Minibinder edits against a GDP-mannose pyrophosphatase

The site on this GDP-mannose pyrophosphatase from Spirochaetales posed a problem of mixed chemistry. A helix carrying both kinds of charge lay beside strands and a loop, where small nonpolar side chains sat among polar ones. A binder had to cover the nonpolar patches without leaving charges or hydrogen-bonding groups buried and unpaired. Every structure and binding effect described here was computed, and none was measured.

Target sequence: MNDDKLTWKRLSSKPIYETRIFSVQEVNKIFSNGDKANFVQIEAPDWVTIIPELPGTGENREFLTVRQYRHGSGKVGMEFPAGTVDPGEQPARTAARELLEETGYTAAELIKIGSVNPNPAFMTNTTYTFLARGLQKVADQNLDEHEYLDVHTETYKNLMRIIGTEEYHSAITVQAWHFYLRYTGDIG

Starting binder, 67 residues: NEYSKEMRALKIRLQKLADQYDDKDNSQKKQILRQKIDIVKASDSKDPEMQEVIIDFLEKKLRKLEQ

At the start, the binder's helix 3 ran from target R93 and E101, past L100, to the loop around N142. The binder's N-terminal loop and helix 1 met target T106, A107, A108, Q136 and V138. Each mutant was made from, and compared with, the best design so far, called the parent. Edits always refer to binder residues.

Mutant 1. Y3→I + F57→Y ranked worse. In the parent, Y3 in the N-terminal loop lay against target A107 and A108 and hydrogen-bonded to the A107 backbone. F57 in helix 3 covered target L100, E101, A139 and N142. The mutant could not be placed reliably on the target. Either the lost ring at 3 or the added hydroxyl at 57 could have been responsible.

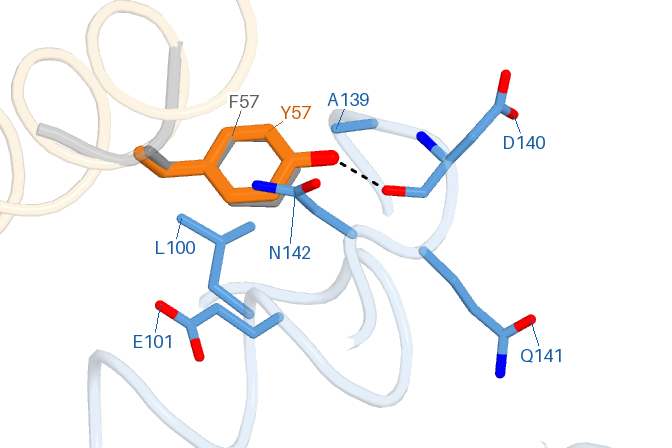
F57→Y beside target L100, E101 and A139–N142, with the old side chain gray, the new one orange and target residues blue. The close-ups each come from a single predicted structure, whose polar contacts are dashed; the description keeps to bonds found in a majority of the models.

Mutant 2. F57→L reduced predicted binding and left the binding geometry uncertain. Leucine kept this helix 3 position nonpolar but was smaller and lacked a flat face. Hydrophobicity alone therefore seemed insufficient to fill the space between target L100 and N142.

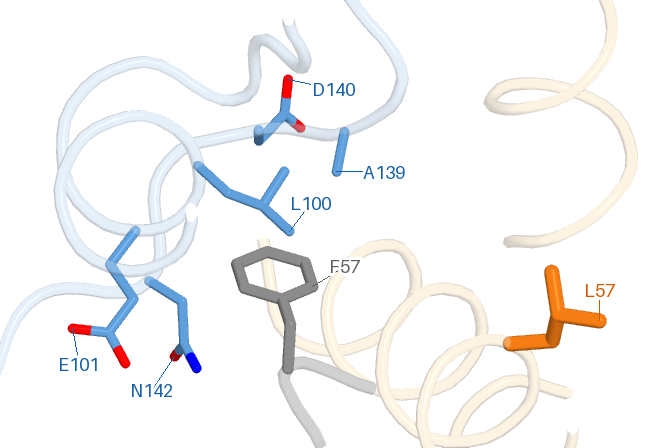
F57→L near target L100, E101, A139 and N142, with the mutant laid onto the parent's pose.

Mutant 3. With L58→F, computed binding went up. The leucine, in helix 3, had made no consistent contact with the target, whereas the phenylalanine reached target A139. The larger ring probably extended the nonpolar surface next to binder F57. This mutant became the parent.

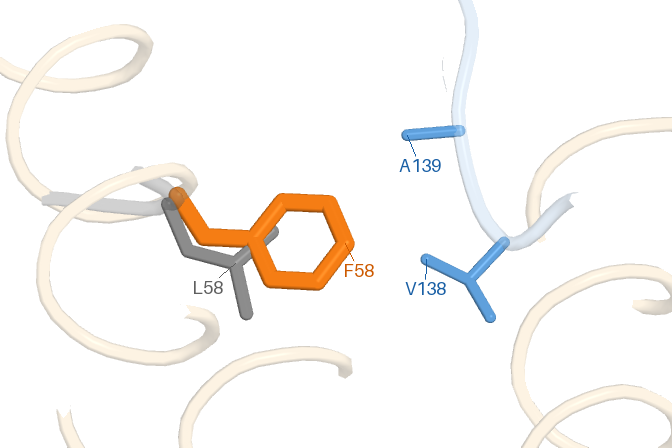
L58→F beside target V138 and A139.

Mutant 4. V53→K + K61→M ranked far worse. Both edits were in helix 3, where V53 had rested against target R93, A96 and R97, and K61 against target N142. No dependable arrangement of the complex emerged. A lysine between two arginines would be expected to suffer repulsion, although this pair could not separate that from the effect of the methionine.

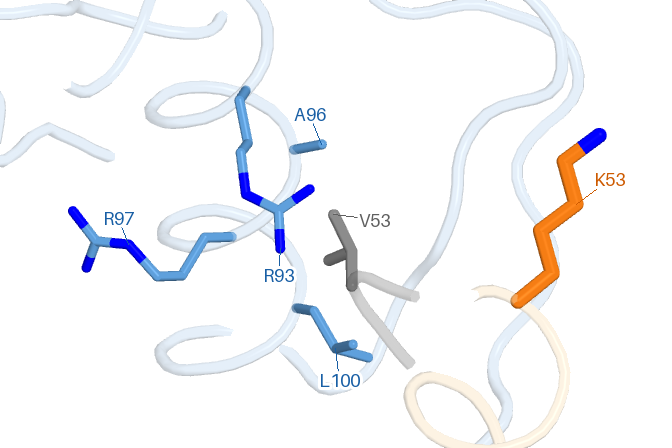
V53→K among target R93, A96, R97 and L100, with the mutant laid onto the parent's pose.

Mutant 5. R8→T + K11→F improved predicted binding. In helix 1, K11 had leaned only on target Q136, while F11 spread across T106, A107 and A108 as well. Position 8 traded a glancing contact with Q136 for one with A108. Binder A18 and K36 newly engaged target V138, Y3 lost its hydrogen bond to A107 and its contact with A108, and M7 moved from T106 to A108. A ring covering small strand residues was a plausible source of the gain, but neither edit was tested alone. Both were carried forward.

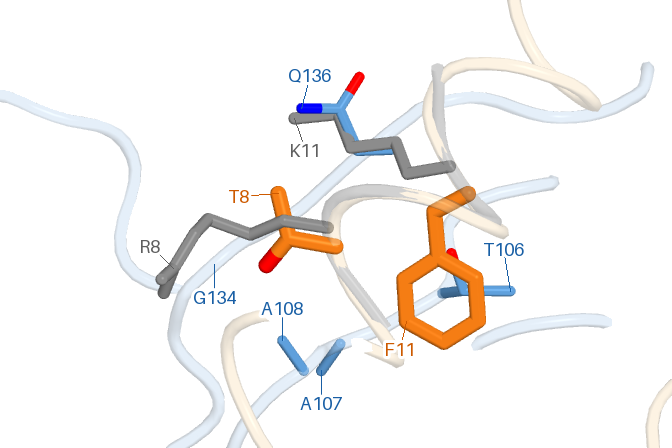
K11→F and R8→T near target T106–A108 and Q136, with the old binder laid onto the new pose.

Mutant 6. After F57→H, predicted binding was much weaker. The histidine still met target L100, A139 and N142, and formed hydrogen bonds to the D140 backbone and, through its own backbone, to N142. However, it lost E101, and binder F11 slipped off target T106 and A107. The new hydrogen bonds apparently did not make up for a smaller, more polar ring.

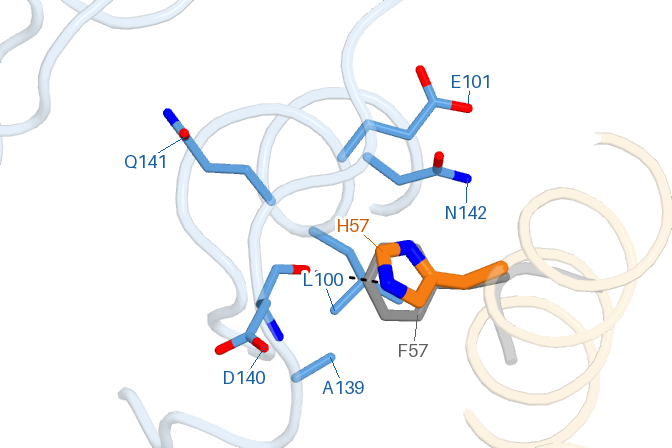
F57→H beside target L100, E101 and A139–N142.

Mutant 7. Computed binding went down with F11→P + E49→V. Of the surface that F11 had covered, proline retained only target Q136, and it may also have distorted helix 1, since it lacks a backbone NH. In helix 3, V49 touched target R93 but could not form the salt bridge that E49 had made. Binder A18 and K36 also lost target V138. Either edit could have contributed.

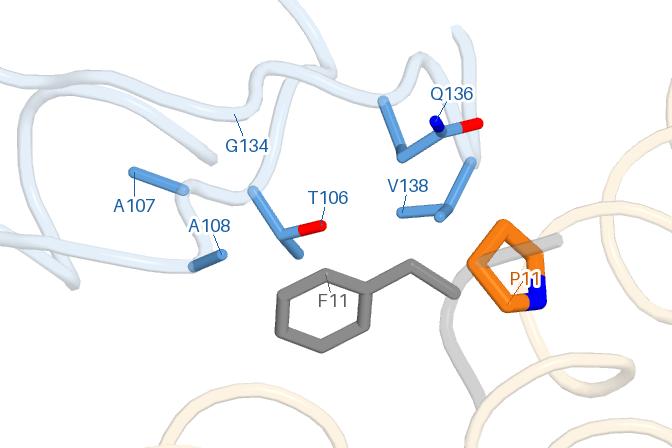
F11→P near target T106–A108, Q136 and V138.

Mutant 8. F11→N + I12→T ranked worse, even though helix 1 gained hydrogen bonds. N11 bonded to target T106, and T12 and binder Q15 bonded to target Q136, which I12 had only grazed. The asparagine no longer covered target A107 and A108. Polar groups must shed water to pair up, so these bonds may have been worth less than the lost nonpolar contact.

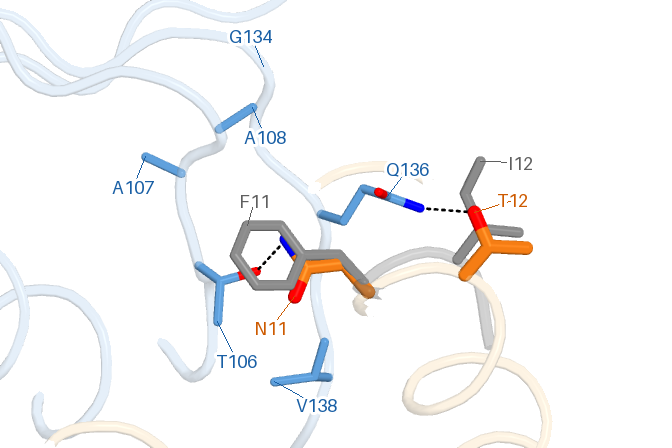
F11→N and I12→T near target T106–A108, Q136 and V138.

Mutant 9. D22→E left predicted binding essentially unchanged. This loop position lay close to target D140, and the longer side chain kept a negative charge there. Any repulsion presumably persisted, and the parent was retained.

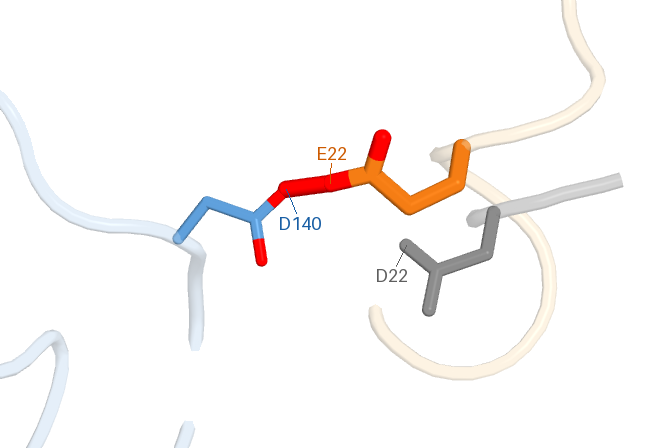
D22→E near target D140.

Mutant 10. L14→E weakened predicted binding. L14 in helix 1 had sat against target V138, whereas the glutamate found no lasting partner. Binder F11 also shifted from target A107 and A108 toward V138. A carboxylate was probably a poor match for the valine's nonpolar side chain.

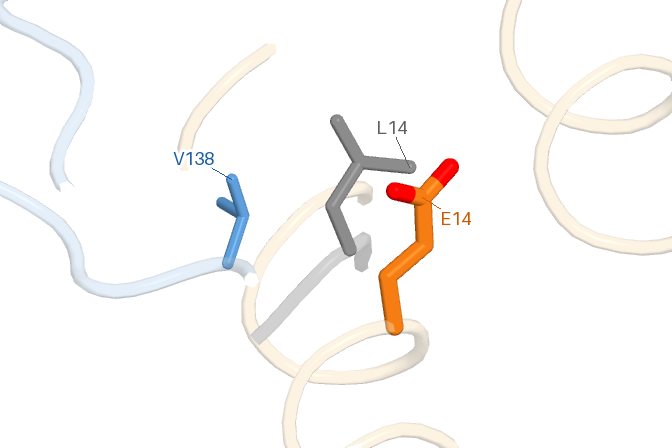
L14→E beside target V138.

Mutant 11. Q15→S + I54→L ranked better. In helix 1, Q15 had only brushed target Q136, K137 and V138, but the shorter serine hydrogen-bonded to Q136 and to the K137 backbone. In helix 3, I54 had pressed on target T106, while L54 just skimmed T106 and L100. Binder M7 lost target A108, and M50 and V53 lost A96. The serine's close fit offered the more visible explanation, though its effect was not isolated. Both edits entered the parent.

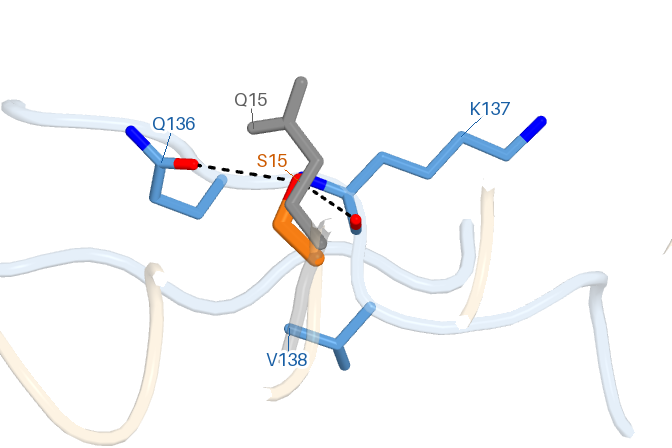
Q15→S beside target Q136, K137 and V138.

Mutant 12. For L14→Y + V53→W, computed binding fell sharply, and the binder's position on the target became uncertain. L14 in helix 1 had contacted target V138, and V53 in helix 3 had contacted target R93 and R97. The large aromatic replacements may have crowded either site or both.

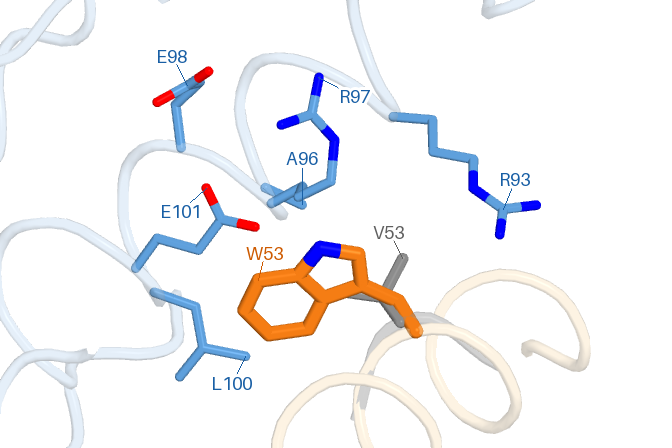
V53→W near target R93, A96, R97 and L100, with the mutant laid onto the parent's pose.

Mutant 13. K61→M ranked about level with the parent and was not kept. The methionine preserved helix 3's contact with target N142 but gave up the lysine's hydrogen bonds to the backbone of D140 and Q141. Those bonds seemed to add little. Although the parent had changed since mutant 4, this result pointed to V53→K as the likelier cause of that loss.

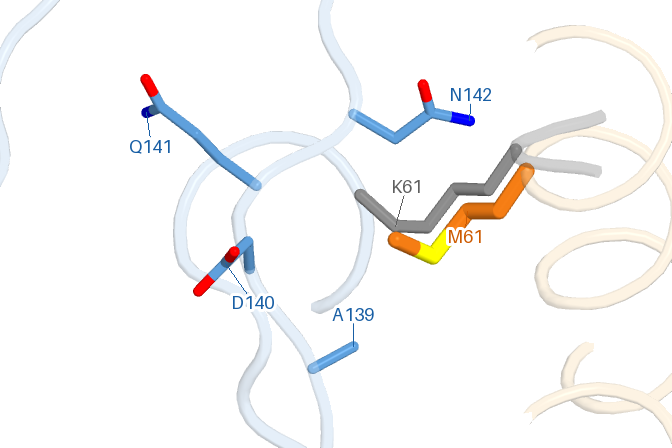
K61→M beside target A139–N142.

Mutant 14. Predicted binding was stronger with E2→K + T8→R. In the N-terminal loop, E2 had made only faint contact with target A108 and E109, whereas K2 lay against E109. Replacing a like charge with an opposite one may have helped, although no salt bridge appeared. R8, the original helix 1 residue, settled more firmly on target A108 than T8 had, and binder M50 regained target A96. Their separate effects were unknown, and both edits were kept.

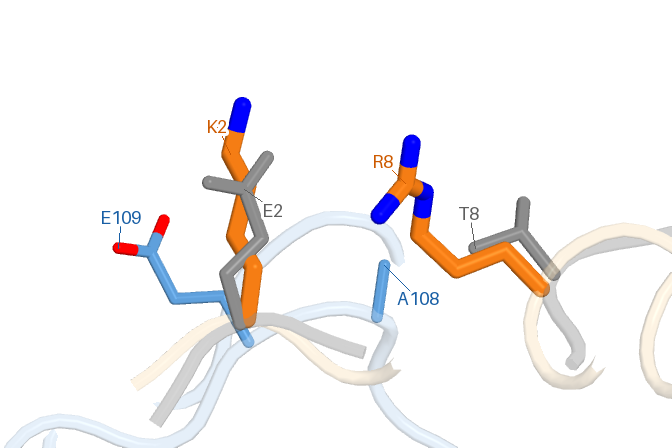
E2→K and T8→R beside target A108 and E109.

Mutant 15. Y3→F + E52→D made no real difference to computed binding. F3 in the N-terminal loop kept the tyrosine's contacts with target A107 and A108, including a backbone-to-backbone hydrogen bond with A108, and added L110. The shorter D52 in helix 3 lost the salt bridge to target R93. A gain and a loss may have cancelled, or neither may have mattered much. The parent stayed.

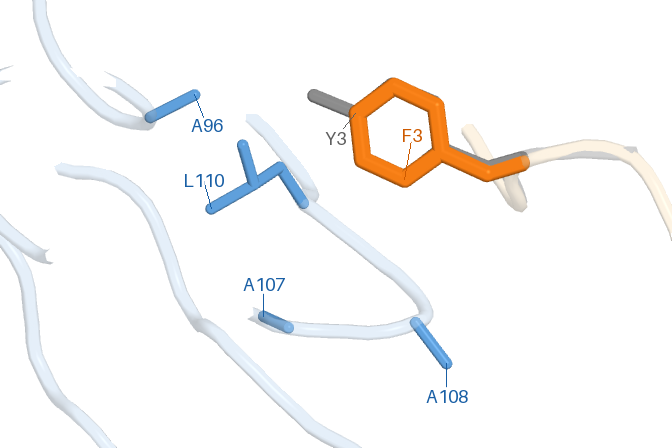
Y3→F near target A96, A107, A108 and L110.

The best design overall was mutant 14, which ranked far better than the start and had a confidently predicted interface. It carried E2→K + K11→F + Q15→S + I54→L + L58→F, with position 8 back to arginine.

Final binder: NKYSKEMRALFIRLSKLADQYDDKDNSQKKQILRQKIDIVKASDSKDPEMQEVLIDFFEKKLRKLEQ

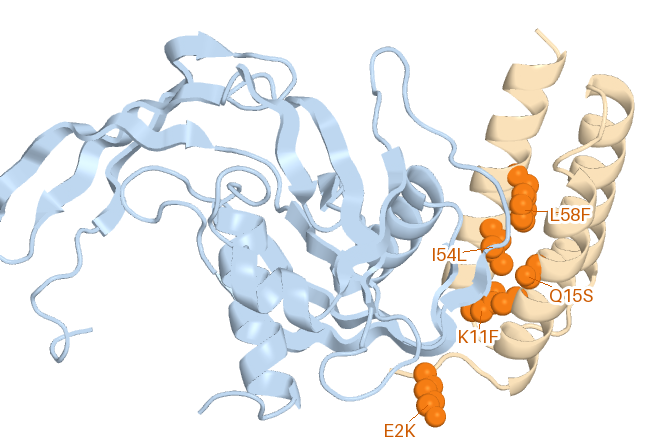
The final complex, with the target pale blue, the binder pale orange and the side chains that differ from the start as orange spheres.

The predictions favored phenylalanine at binder position 57, against target L100, E101, A139 and N142, and at 11, across target T106–A108 and Q136, though the evidence at 11 came from paired edits. Phenylalanine also beat leucine at 58, although its contact with A139 did not persist in the final complex. Modest nonpolar side chains suited 14, against target V138, and apparently 53, between target R93 and R97.

Around these positions, the favored design had an aromatic ring at 3, serine at 15 bonding to target Q136 and K137, and lysine at 2 beside target E109. Its E52 and D56 paired with target R93, K60 paired with E101, and K64 bonded to N142 and L143. The predictions argued against smaller or more polar residues at 57 and 11 and against an acid at 14. Less certainly, they disfavored a positive charge at 53 and bulky rings at 14 and 53. Extra hydrogen bonds did not improve predicted binding when they came at the cost of a well-placed phenylalanine.